# Side-chain swaps in a nanobody against bis(5'-nucleosyl)-tetraphosphatase

The target was the symmetrical bis(5'-nucleosyl)-tetraphosphatase from Bacillota.

Target sequence: MANYQEILAARLSEKRYLHSLGVAGTAARLASKNKVDPEQARLAGLLHDYARDLPPGELLTLAAGAGLITCELERRLPILLHGPVGALLIKQDLGIKDRAVLQAVARHTVGAVAMTALDKIIYLADVIEPERRFPGVEELRRLAAADLNAALLKAFETSILYLVGKGQPLHPVTIEARNYLLLSGQEETSA

Starting nanobody, numbered sequentially: DVQLVESGGGVVQPGGSLRLSCVASGYTVSDAATGWYRQAPGKEREKVAHILTKSRINYADSAKGRFTISRDESKNTVYLQMNSLRPEDTAAYYCRAILFSTGEYYWGQGTLVTVSS

A model of the two together, with the target as the first chain:
């Protein structure tokens, strides 16, 4: 039986470890409200940043060896690979076999097209966990309590606008994820 | 209800010692990450020490070698032993817990430490 708190505290900086505790709890609460297994969400949230503090060279080596690199942007900004590498490593190091958990961890960095409820929960929990302090976070928390898809859409838009404002590149999948969610919301409203 | 109650503060001369206690109720101290923070007048609250897990403890640079954080599960209490106290240690001291099961965090009300001659 793995003691995940001990493993993560040894592996992550203090700040990242405490953040991971907050994401786990937030994910479990969101899961309960959205008919997702709260313990499944807690596990994915706790482990989502498992690879976050790896050196960039190690992220690249692991990602390349496992065929996880999808574009040149990821080679230039290896931090974008910590989700997929994290999923690889929690499977290898911790024996995590739940494919939904592995997927949610892999997708948390940039999102994905057609995210599952668990994928959405982990992405959103990463943004709104109790340690987060930024303008608008309380409004996003209230929205998340009421409407997971609306909160996720707003989280994507906030991230995109922030990166554009900072002159930073956008991962194309984040844009595709936002568009998919936006267009799917139109279908649900029409039905 | 989750509650944290600090005690053990007071007035002490430079070079003296104090032991702060943070008594927890509503959860078991081994199921949380617990830390001590302090806030001097006119300054931002700062970390002093954390017990992150059973085996992982971190200290701020200002506390290393002088302060020891510890946990007593039988009394459901986290301690901060403060030795070789200096006037710059004067502050309100707070404990904070983050529960592993919920990710919720809780603060105590604080206990005042004054180091003066």
């Amino acid at each position: 039986m793995a003691n995940y708190q001990e493993i993560l505290a040894a592996r992550l900086s203090e700040k990242r470890y405490l953040h991971s505790l907050g994401v786990a709890g937030t994910a479990a609460r969101l899961a309960s409200k959205n008919k997702v297994d709260p313990e499944q969400a807690r596990l994915a949230g706790l482990l989502h940043d498992y690879a976050r503090d790896l050196p960039p060279g190690e992220l690249l080596t692991l990602a390349a060896g496992a065929g996880l690199i999808t574009c040149e942007l990821e080679r230039r900004l290896p931090i974008l690979l910590h989700g997929p590498v994290g999923a690889l490593l929690i499977k290898q190091d911790l024996g995590i076999k739940d494919r939904a958990v592995l997927q949610a961890v892999a997708r948390h960095t940039v999102g994905a097209v057609a995210m599952t409820a668990l994928d959405k929960i982990i992405y959103l929990a990463d943004v709104i966990e109790p340690e987060r302090r930024f303008p608008g976070v309380e409004e996003l928390r209230r929205l998340a309590a009421a409407d997971l898809n609306a909160a996720l859409l707003k989280a994507f838009e906030t991230s995109i606008l922030y990166l554009v404002g900072k002159g930073q590149p956008l991962h194309p999948v984040t844009i595709e994820a936002r568009n998919y969610l936006l267009l799917s919301g139109q279908e649900e409203t029409s039905a | 209800d989750v509650q944290l109650v600090e005690s053990g503060g007071g007035v002490v001369q430079p070079g003296g010692s104090l032991r702060l206690s943070c008594v927890a109720s509503g959860y078991t101290v081994s199921d949380a990450a617990t830390g001590w923070y302090r806030q001097a007048p006119g300054k931002e609250r700062e970390k002093v020490a954390h017990i992150l897990t059973k085996s992982r403890i971190n200290y701020a640079d200002s506390a290393k070698g002088r302060f020891t954080i510890s946990r007593d599960e039988s009394k459901n209490t986290v301690y901060l032993q403060m030795n070789s106290l200096r006037p710059e240690d004067t502050a309100a001291y707070y404990c904070r817990a983050i529960l592993f099961s919920t990710g919720e965090y809780y603060w105590g009300q604080g206990t005042l430490v004054t180091v003066s001659s």

All structures and outcomes described here were computed, and none was measured experimentally.

## 1. Positions 53, 102 and 105

The first mutant put isoleucine in place of the nanobody's Thr53, tyrosine in place of Thr102 and glutamate in place of Tyr105, and was predicted to be severely damaging. In the starting design, Thr53 in CDR2 hydrogen-bonded to target Glu6. In CDR3, Thr102 made a backbone hydrogen bond with target Arg29, and Tyr105 rested on target Pro130. The mutant could not be placed reliably, and no single swap could be blamed. The starting design remained the current lead.

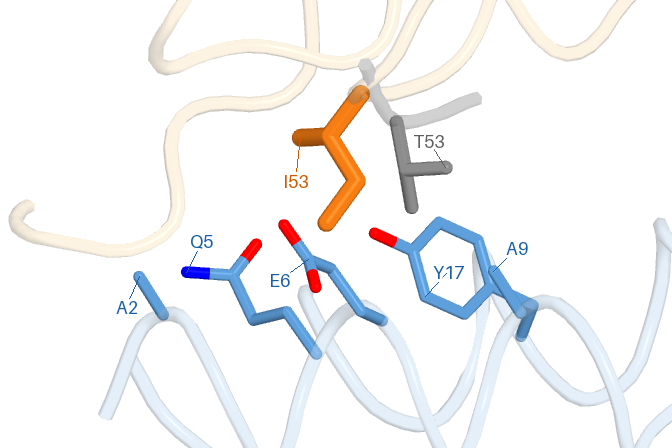
Isoleucine in place of Thr53 near target Gln5, Glu6 and Tyr17, with the old side chain gray, the new one orange and target residues blue. Dashes in these pictures mark polar contacts in a single prediction; some don't hold up in repeat predictions, and the text doesn't count them.

## 2. Position 103

With asparagine in place of Gly103 in CDR3, predicted affinity was far lower. The glycine had only grazed target Leu21, Gly22, Gly25 and Pro130, yet the swap left the binding mode uncertain. A short, polar amide may have been poorly suited to this largely nonpolar surface.

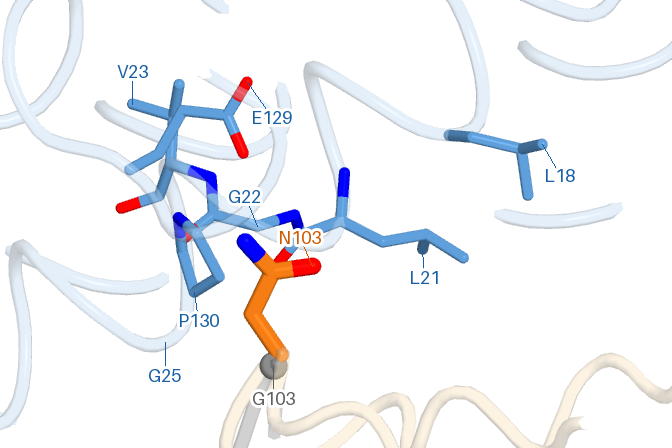
Asparagine in place of Gly103, overlaid on the earlier pose near target Leu21, Gly22, Gly25 and Pro130.

## 3. Position 52

Lysine in place of Leu52 in CDR2 was predicted to weaken binding sharply. The leucine had packed against target Glu14, Tyr17 and Leu18, with a backbone hydrogen bond to Tyr17. No dependable complex emerged for the mutant. Despite the nearby acid, the site probably favored the shape and hydrophobicity of leucine over a flexible, charged chain.

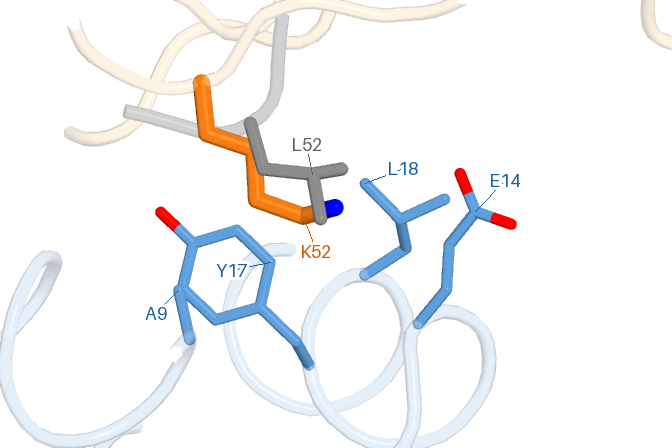
Lysine in place of Leu52, overlaid on the earlier pose beside target Glu14, Tyr17 and Leu18.

## 4. Position 56

Lysine in place of Arg56 in CDR2 came out ahead in the prediction. Arginine had lain against target Ala9 and Ala10, whereas lysine kept the positive charge and touched only Ala9. These contacts did not explain the gain. The mutant became the current lead.

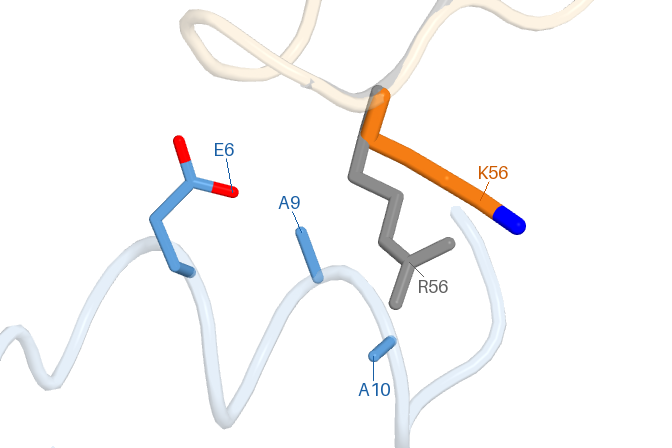
Lysine in place of Arg56 near target Glu6, Ala9 and Ala10.

## 5. Positions 50, 52 and 103

Isoleucine in place of both His50 and Leu52, with valine in place of Gly103, had a strongly negative predicted effect. His50 in CDR2 had hydrogen-bonded to target Glu14, which an isoleucine side chain cannot do. All three new residues also branch close to the backbone, which may have hindered packing. Without a trustworthy pose, these possibilities could not be separated.

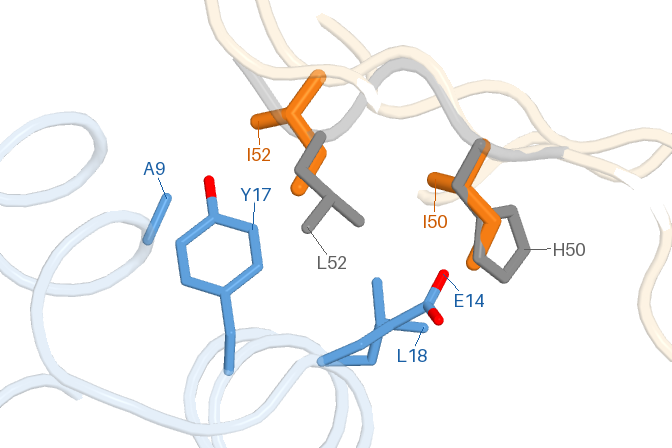
Isoleucines in place of His50 and Leu52, overlaid on the earlier pose near target Glu14, Tyr17 and Leu18.

## 6. Positions 52, 55 and 100

This mutant carried methionine in place of Leu52, aspartate in place of Ser55 and leucine in place of Phe100, and fell far behind in the prediction. Ser55 in CDR2 had hydrogen-bonded to target Glu6 through both backbone and side chain, while Phe100 in CDR3 lay on target Gln5 and Leu21. No convincing pose was found. Repulsion between the new aspartate and Glu6 was plausible, although either hydrophobic swap could have contributed.

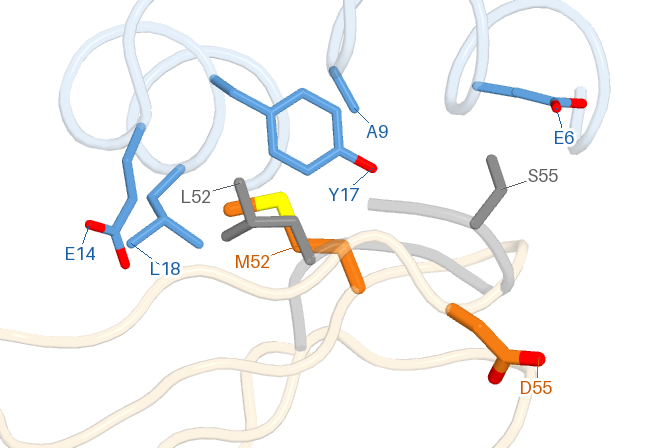
Methionine in place of Leu52 and aspartate in place of Ser55, near target Glu6, Glu14, Tyr17 and Leu18.

## 7. Position 53

Isoleucine in place of Thr53, this time alone, was predicted to be highly damaging. It still packed against target Gln5 and Glu6, but lost the hydrogen bond to Glu6 and the contact with target Tyr17. Neighboring Leu52 also lost its packing on target Glu14 and Leu18 and its backbone bond to Tyr17. New contacts elsewhere, including a bond from nanobody Lys56 to the backbone of target Ala9, did not compensate. The threonine hydroxyl thus appeared to help seat CDR2.

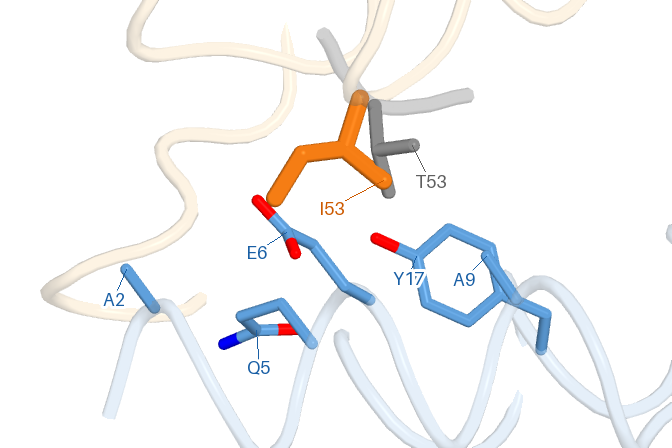
Isoleucine in place of Thr53 beside target Gln5, Glu6, Ala9 and Tyr17.

## 8. Positions 56, 96 and 103

Predicted affinity was much lower with leucine in place of both Lys56 and Arg96 and methionine in place of Gly103. Arg96 in CDR3 had formed a salt bridge with target Glu131, which leucine could not reproduce. That loss was a reasonable suspect, but three simultaneous swaps and an unresolved pose left the cause open.

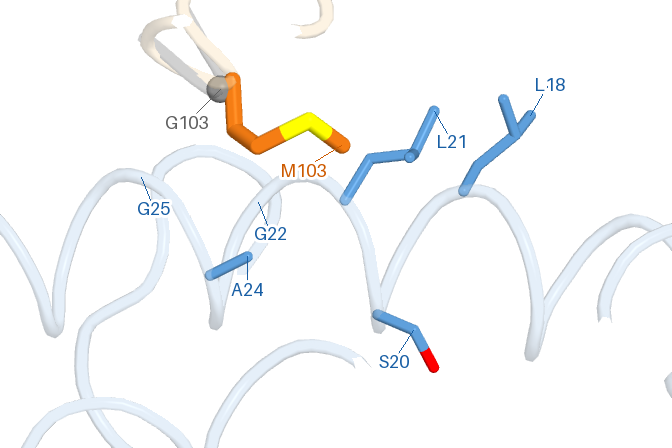
Methionine in place of Gly103, overlaid on the earlier pose near target Leu21, Gly22, Ala24 and Gly25.

## 9. Positions 54, 56 and 105

Arginine in place of both Lys54 and Lys56, together with lysine in place of Tyr105, was predicted to weaken binding greatly. Lys54 in CDR2 had bonded to target Glu6 through its backbone, and Tyr105 had covered target Pro130 and Glu131. The mutant had no reliable pose. Returning to Arg56 undid an earlier gain, and losing the ring at 105 may have added to the cost.

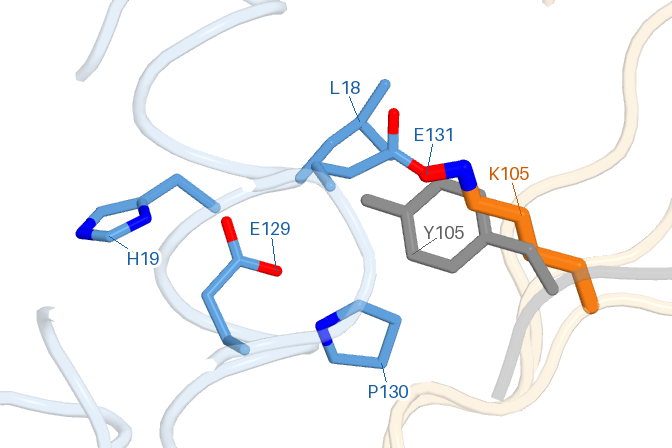
Lysine in place of Tyr105 near target Glu129, Pro130 and Glu131.

## 10. Position 104

The predicted effect of histidine in place of Glu104 in CDR3 was strongly negative. Glutamate had formed a salt bridge with target Arg29, whereas histidine merely packed against it. Since contact persisted, the missing negative charge was the likely cause.

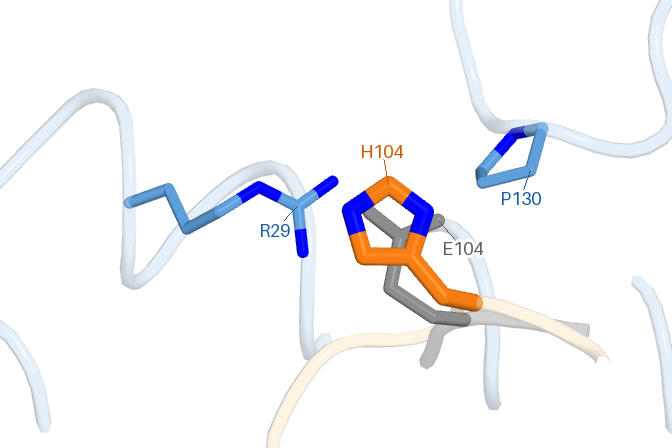
Histidine in place of Glu104 beside target Arg29 and Pro130.

## 11. Position 100

Tyrosine in place of Phe100 was predicted to be tolerated, with little net change. Both rings packed on target Gln5 and Leu21, and nanobody Ile98 gained contact with target Leu18. The added hydroxyl made no hydrogen bond to the target and seemed to offer nothing. The current lead kept phenylalanine.

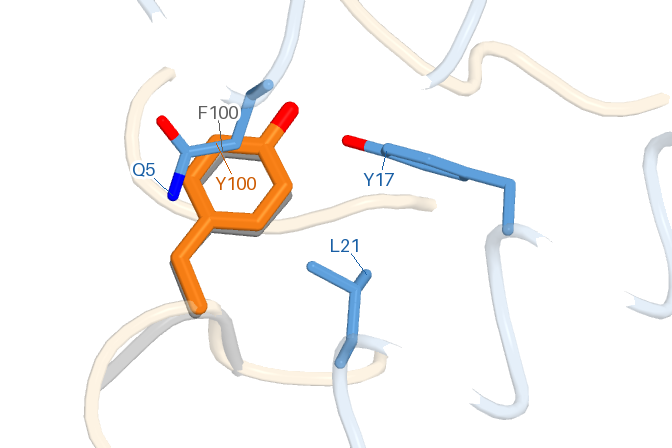
Tyrosine in place of Phe100 near target Gln5, Tyr17 and Leu21.

## 12. Positions 58 and 105

Valine in place of Asn58, combined with phenylalanine in place of Tyr105, was predicted to be advantageous. In CDR2, valine only brushed target Glu14, as asparagine had. Phenylalanine preserved the packing on target Pro130 and Glu131, suggesting that the tyrosine hydroxyl was dispensable. Nanobody Ile98 and Glu104 gained contacts with target Leu18 and Pro130, respectively. Neither swap could be credited alone, and both entered the current lead.

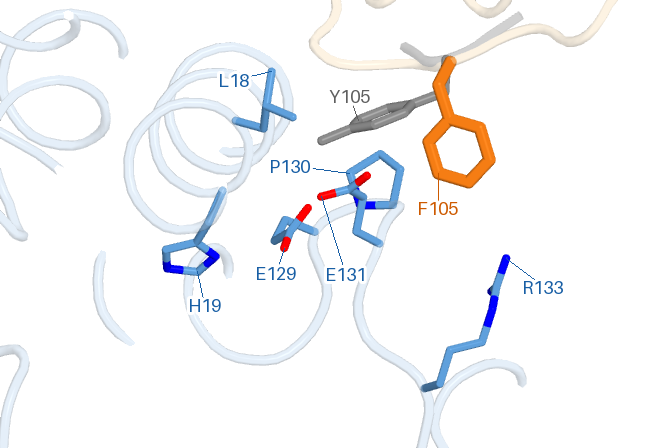
Phenylalanine in place of Tyr105 near target Pro130, Glu131 and Arg133.

## 13. Positions 33, 99 and 103

Valine in place of Ala33, proline in place of Leu99 and tyrosine in place of Gly103 were together predicted to strengthen binding. Where glycine had offered little, Tyr103 packed against target Leu21, Ala24, Arg42 and Leu46 and hydrogen-bonded to target Gln5. A broad ring with a polar tip may have suited this helical surface in a way that asparagine had not.

In CDR1, Ala33 had skimmed target Leu18 and Leu21, whereas Val33 packed on target Tyr17. Position 99 in CDR3 made no persistent target contact before or after. Some contacts were lost, including that of nanobody Phe100 with target Leu21 and the backbone bond from nanobody Lys54 to target Glu6. Tyr103 offered the most visible explanation, but its contribution was not isolated. All three swaps joined the current lead.

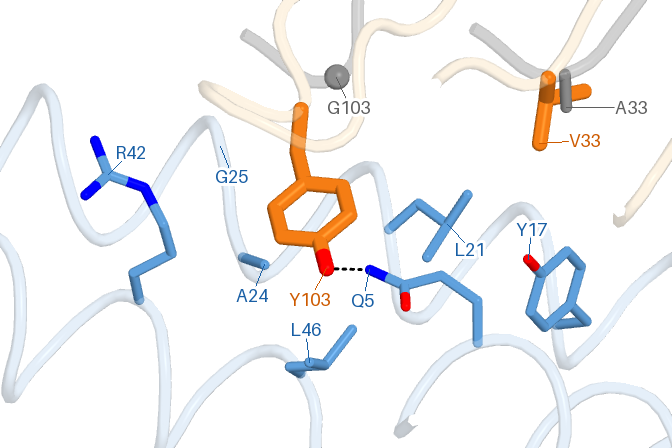
Tyrosine in place of Gly103 and valine in place of Ala33, with target Gln5, Tyr17, Leu21, Ala24, Arg42 and Leu46.

## 14. Position 101

Asparagine in place of Ser101 in CDR3 left predicted affinity essentially unchanged. Either residue made only glancing contact with target Arg42, consistent with a peripheral position. The bond from nanobody Lys54 to target Glu6 returned without evident benefit, and serine was retained.

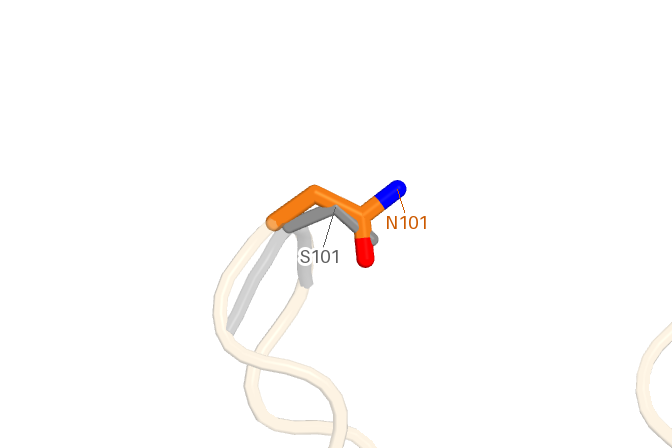
Asparagine in place of Ser101, with no target residue close enough to be drawn.

## 15. Positions 100 and 105

With asparagine in place of Phe100 and leucine in place of Phe105, the mutant came out far behind in the prediction. Asn100 still touched target Gln5. Leu105, however, hardly reached target Pro130 and Glu131, whereas phenylalanine had packed on both and on target Gly22. Nanobody Val33 and Leu52 also lost their packing and backbone bond, respectively, with target Tyr17. Weaker packing at 105 was a plausible cause, although both rings had been removed at once.

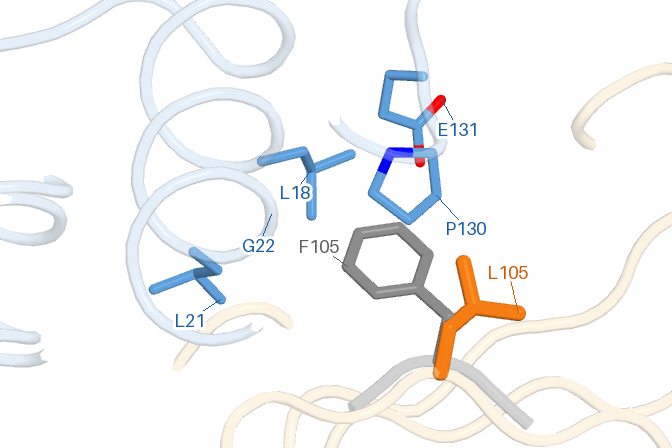
Leucine in place of Phe105 near target Gly22, Pro130 and Glu131.

## 16. Position 96, threonine

Threonine in place of Arg96 was predicted to weaken binding. The short, neutral side chain lost the salt bridge to target Glu131 and made no lasting target contact. Framework Tyr37 hydrogen-bonded to Glu131 instead, but target Glu14 lost its salt bridge with framework Lys47 and its hydrogen bond with nanobody His50. The disturbance therefore seemed to spread beyond the swapped position.

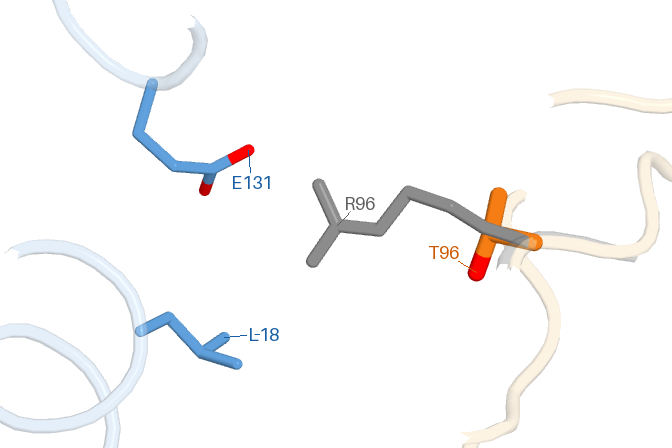
Threonine in place of Arg96 near target Leu18 and Glu131.

## 17. Position 96, lysine

Lysine in place of Arg96 was predicted to be tolerated, about level with the current lead. It preserved the salt bridge to target Glu131, suggesting that a long, positive side chain mattered more than arginine specifically. The current lead kept Arg96.

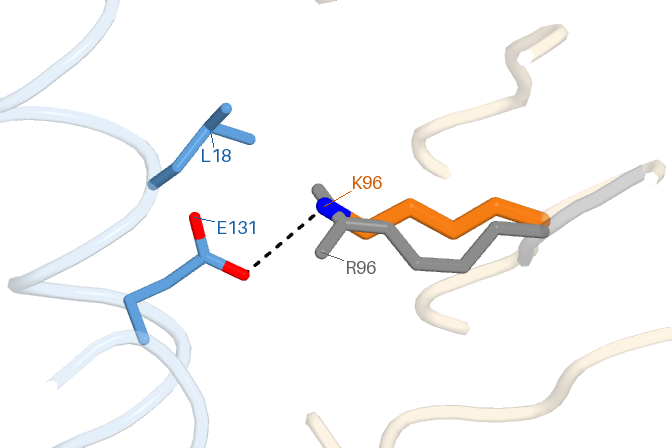
Lysine in place of Arg96 near target Leu18 and Glu131.

## The final design and the target's preferences

The best design was mutant 13, which carried Val33, Lys56, Val58, Pro99, Tyr103 and Phe105. It came out far ahead of the starting nanobody in the prediction, and its interface was modelled with confidence.

Final sequence: DVQLVESGGGVVQPGGSLRLSCVASGYTVSDAVTGWYRQAPGKEREKVAHILTKSKIVYADSAKGRFTISRDESKNTVYLQMNSLRPEDTAAYYCRAIPFSTYEFYWGQGTLVTVSS

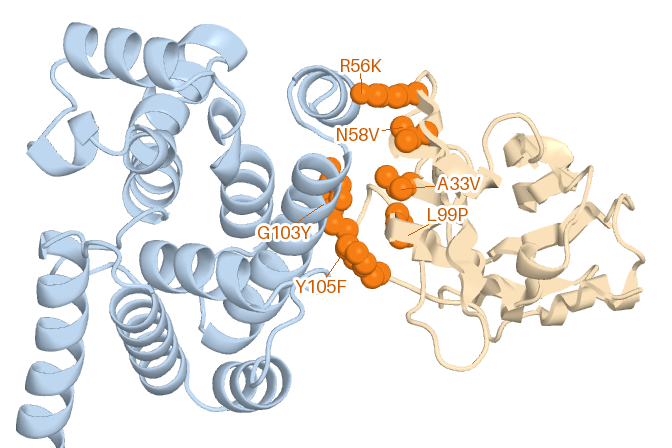
The final complex, with the target pale blue, the nanobody pale orange and side chains that differ from the start as orange spheres.

The predictions favored complementary charges in CDR3: glutamate at 104 facing target Arg29, and arginine or lysine at 96 facing target Glu131. Framework Glu44 and Lys47 also paired with target Arg133 and Glu14, although neither was varied. In CDR2, the preferred residues were leucine at 52 against target Tyr17 and Leu18, threonine at 53 bonding to target Glu6, and lysine over arginine at 56. His50 and Ser55 supplied hydrogen bonds to target Glu14 and Glu6, but were changed only in combination.

Aromatic residues appeared to suit the rest of the site: phenylalanine or tyrosine at 100 against target Gln5, tyrosine at 103 across target Leu21 and Leu46, and phenylalanine at 105 on the target's Pro130 loop. Support for the last two came from combined swaps. The predictions argued against removing the charge at 96 or 104, losing the hydroxyl at 53, and placing lysine at 52 or asparagine at 103. Every mutant lacking a ring at 105 also fared badly, though always alongside other swaps.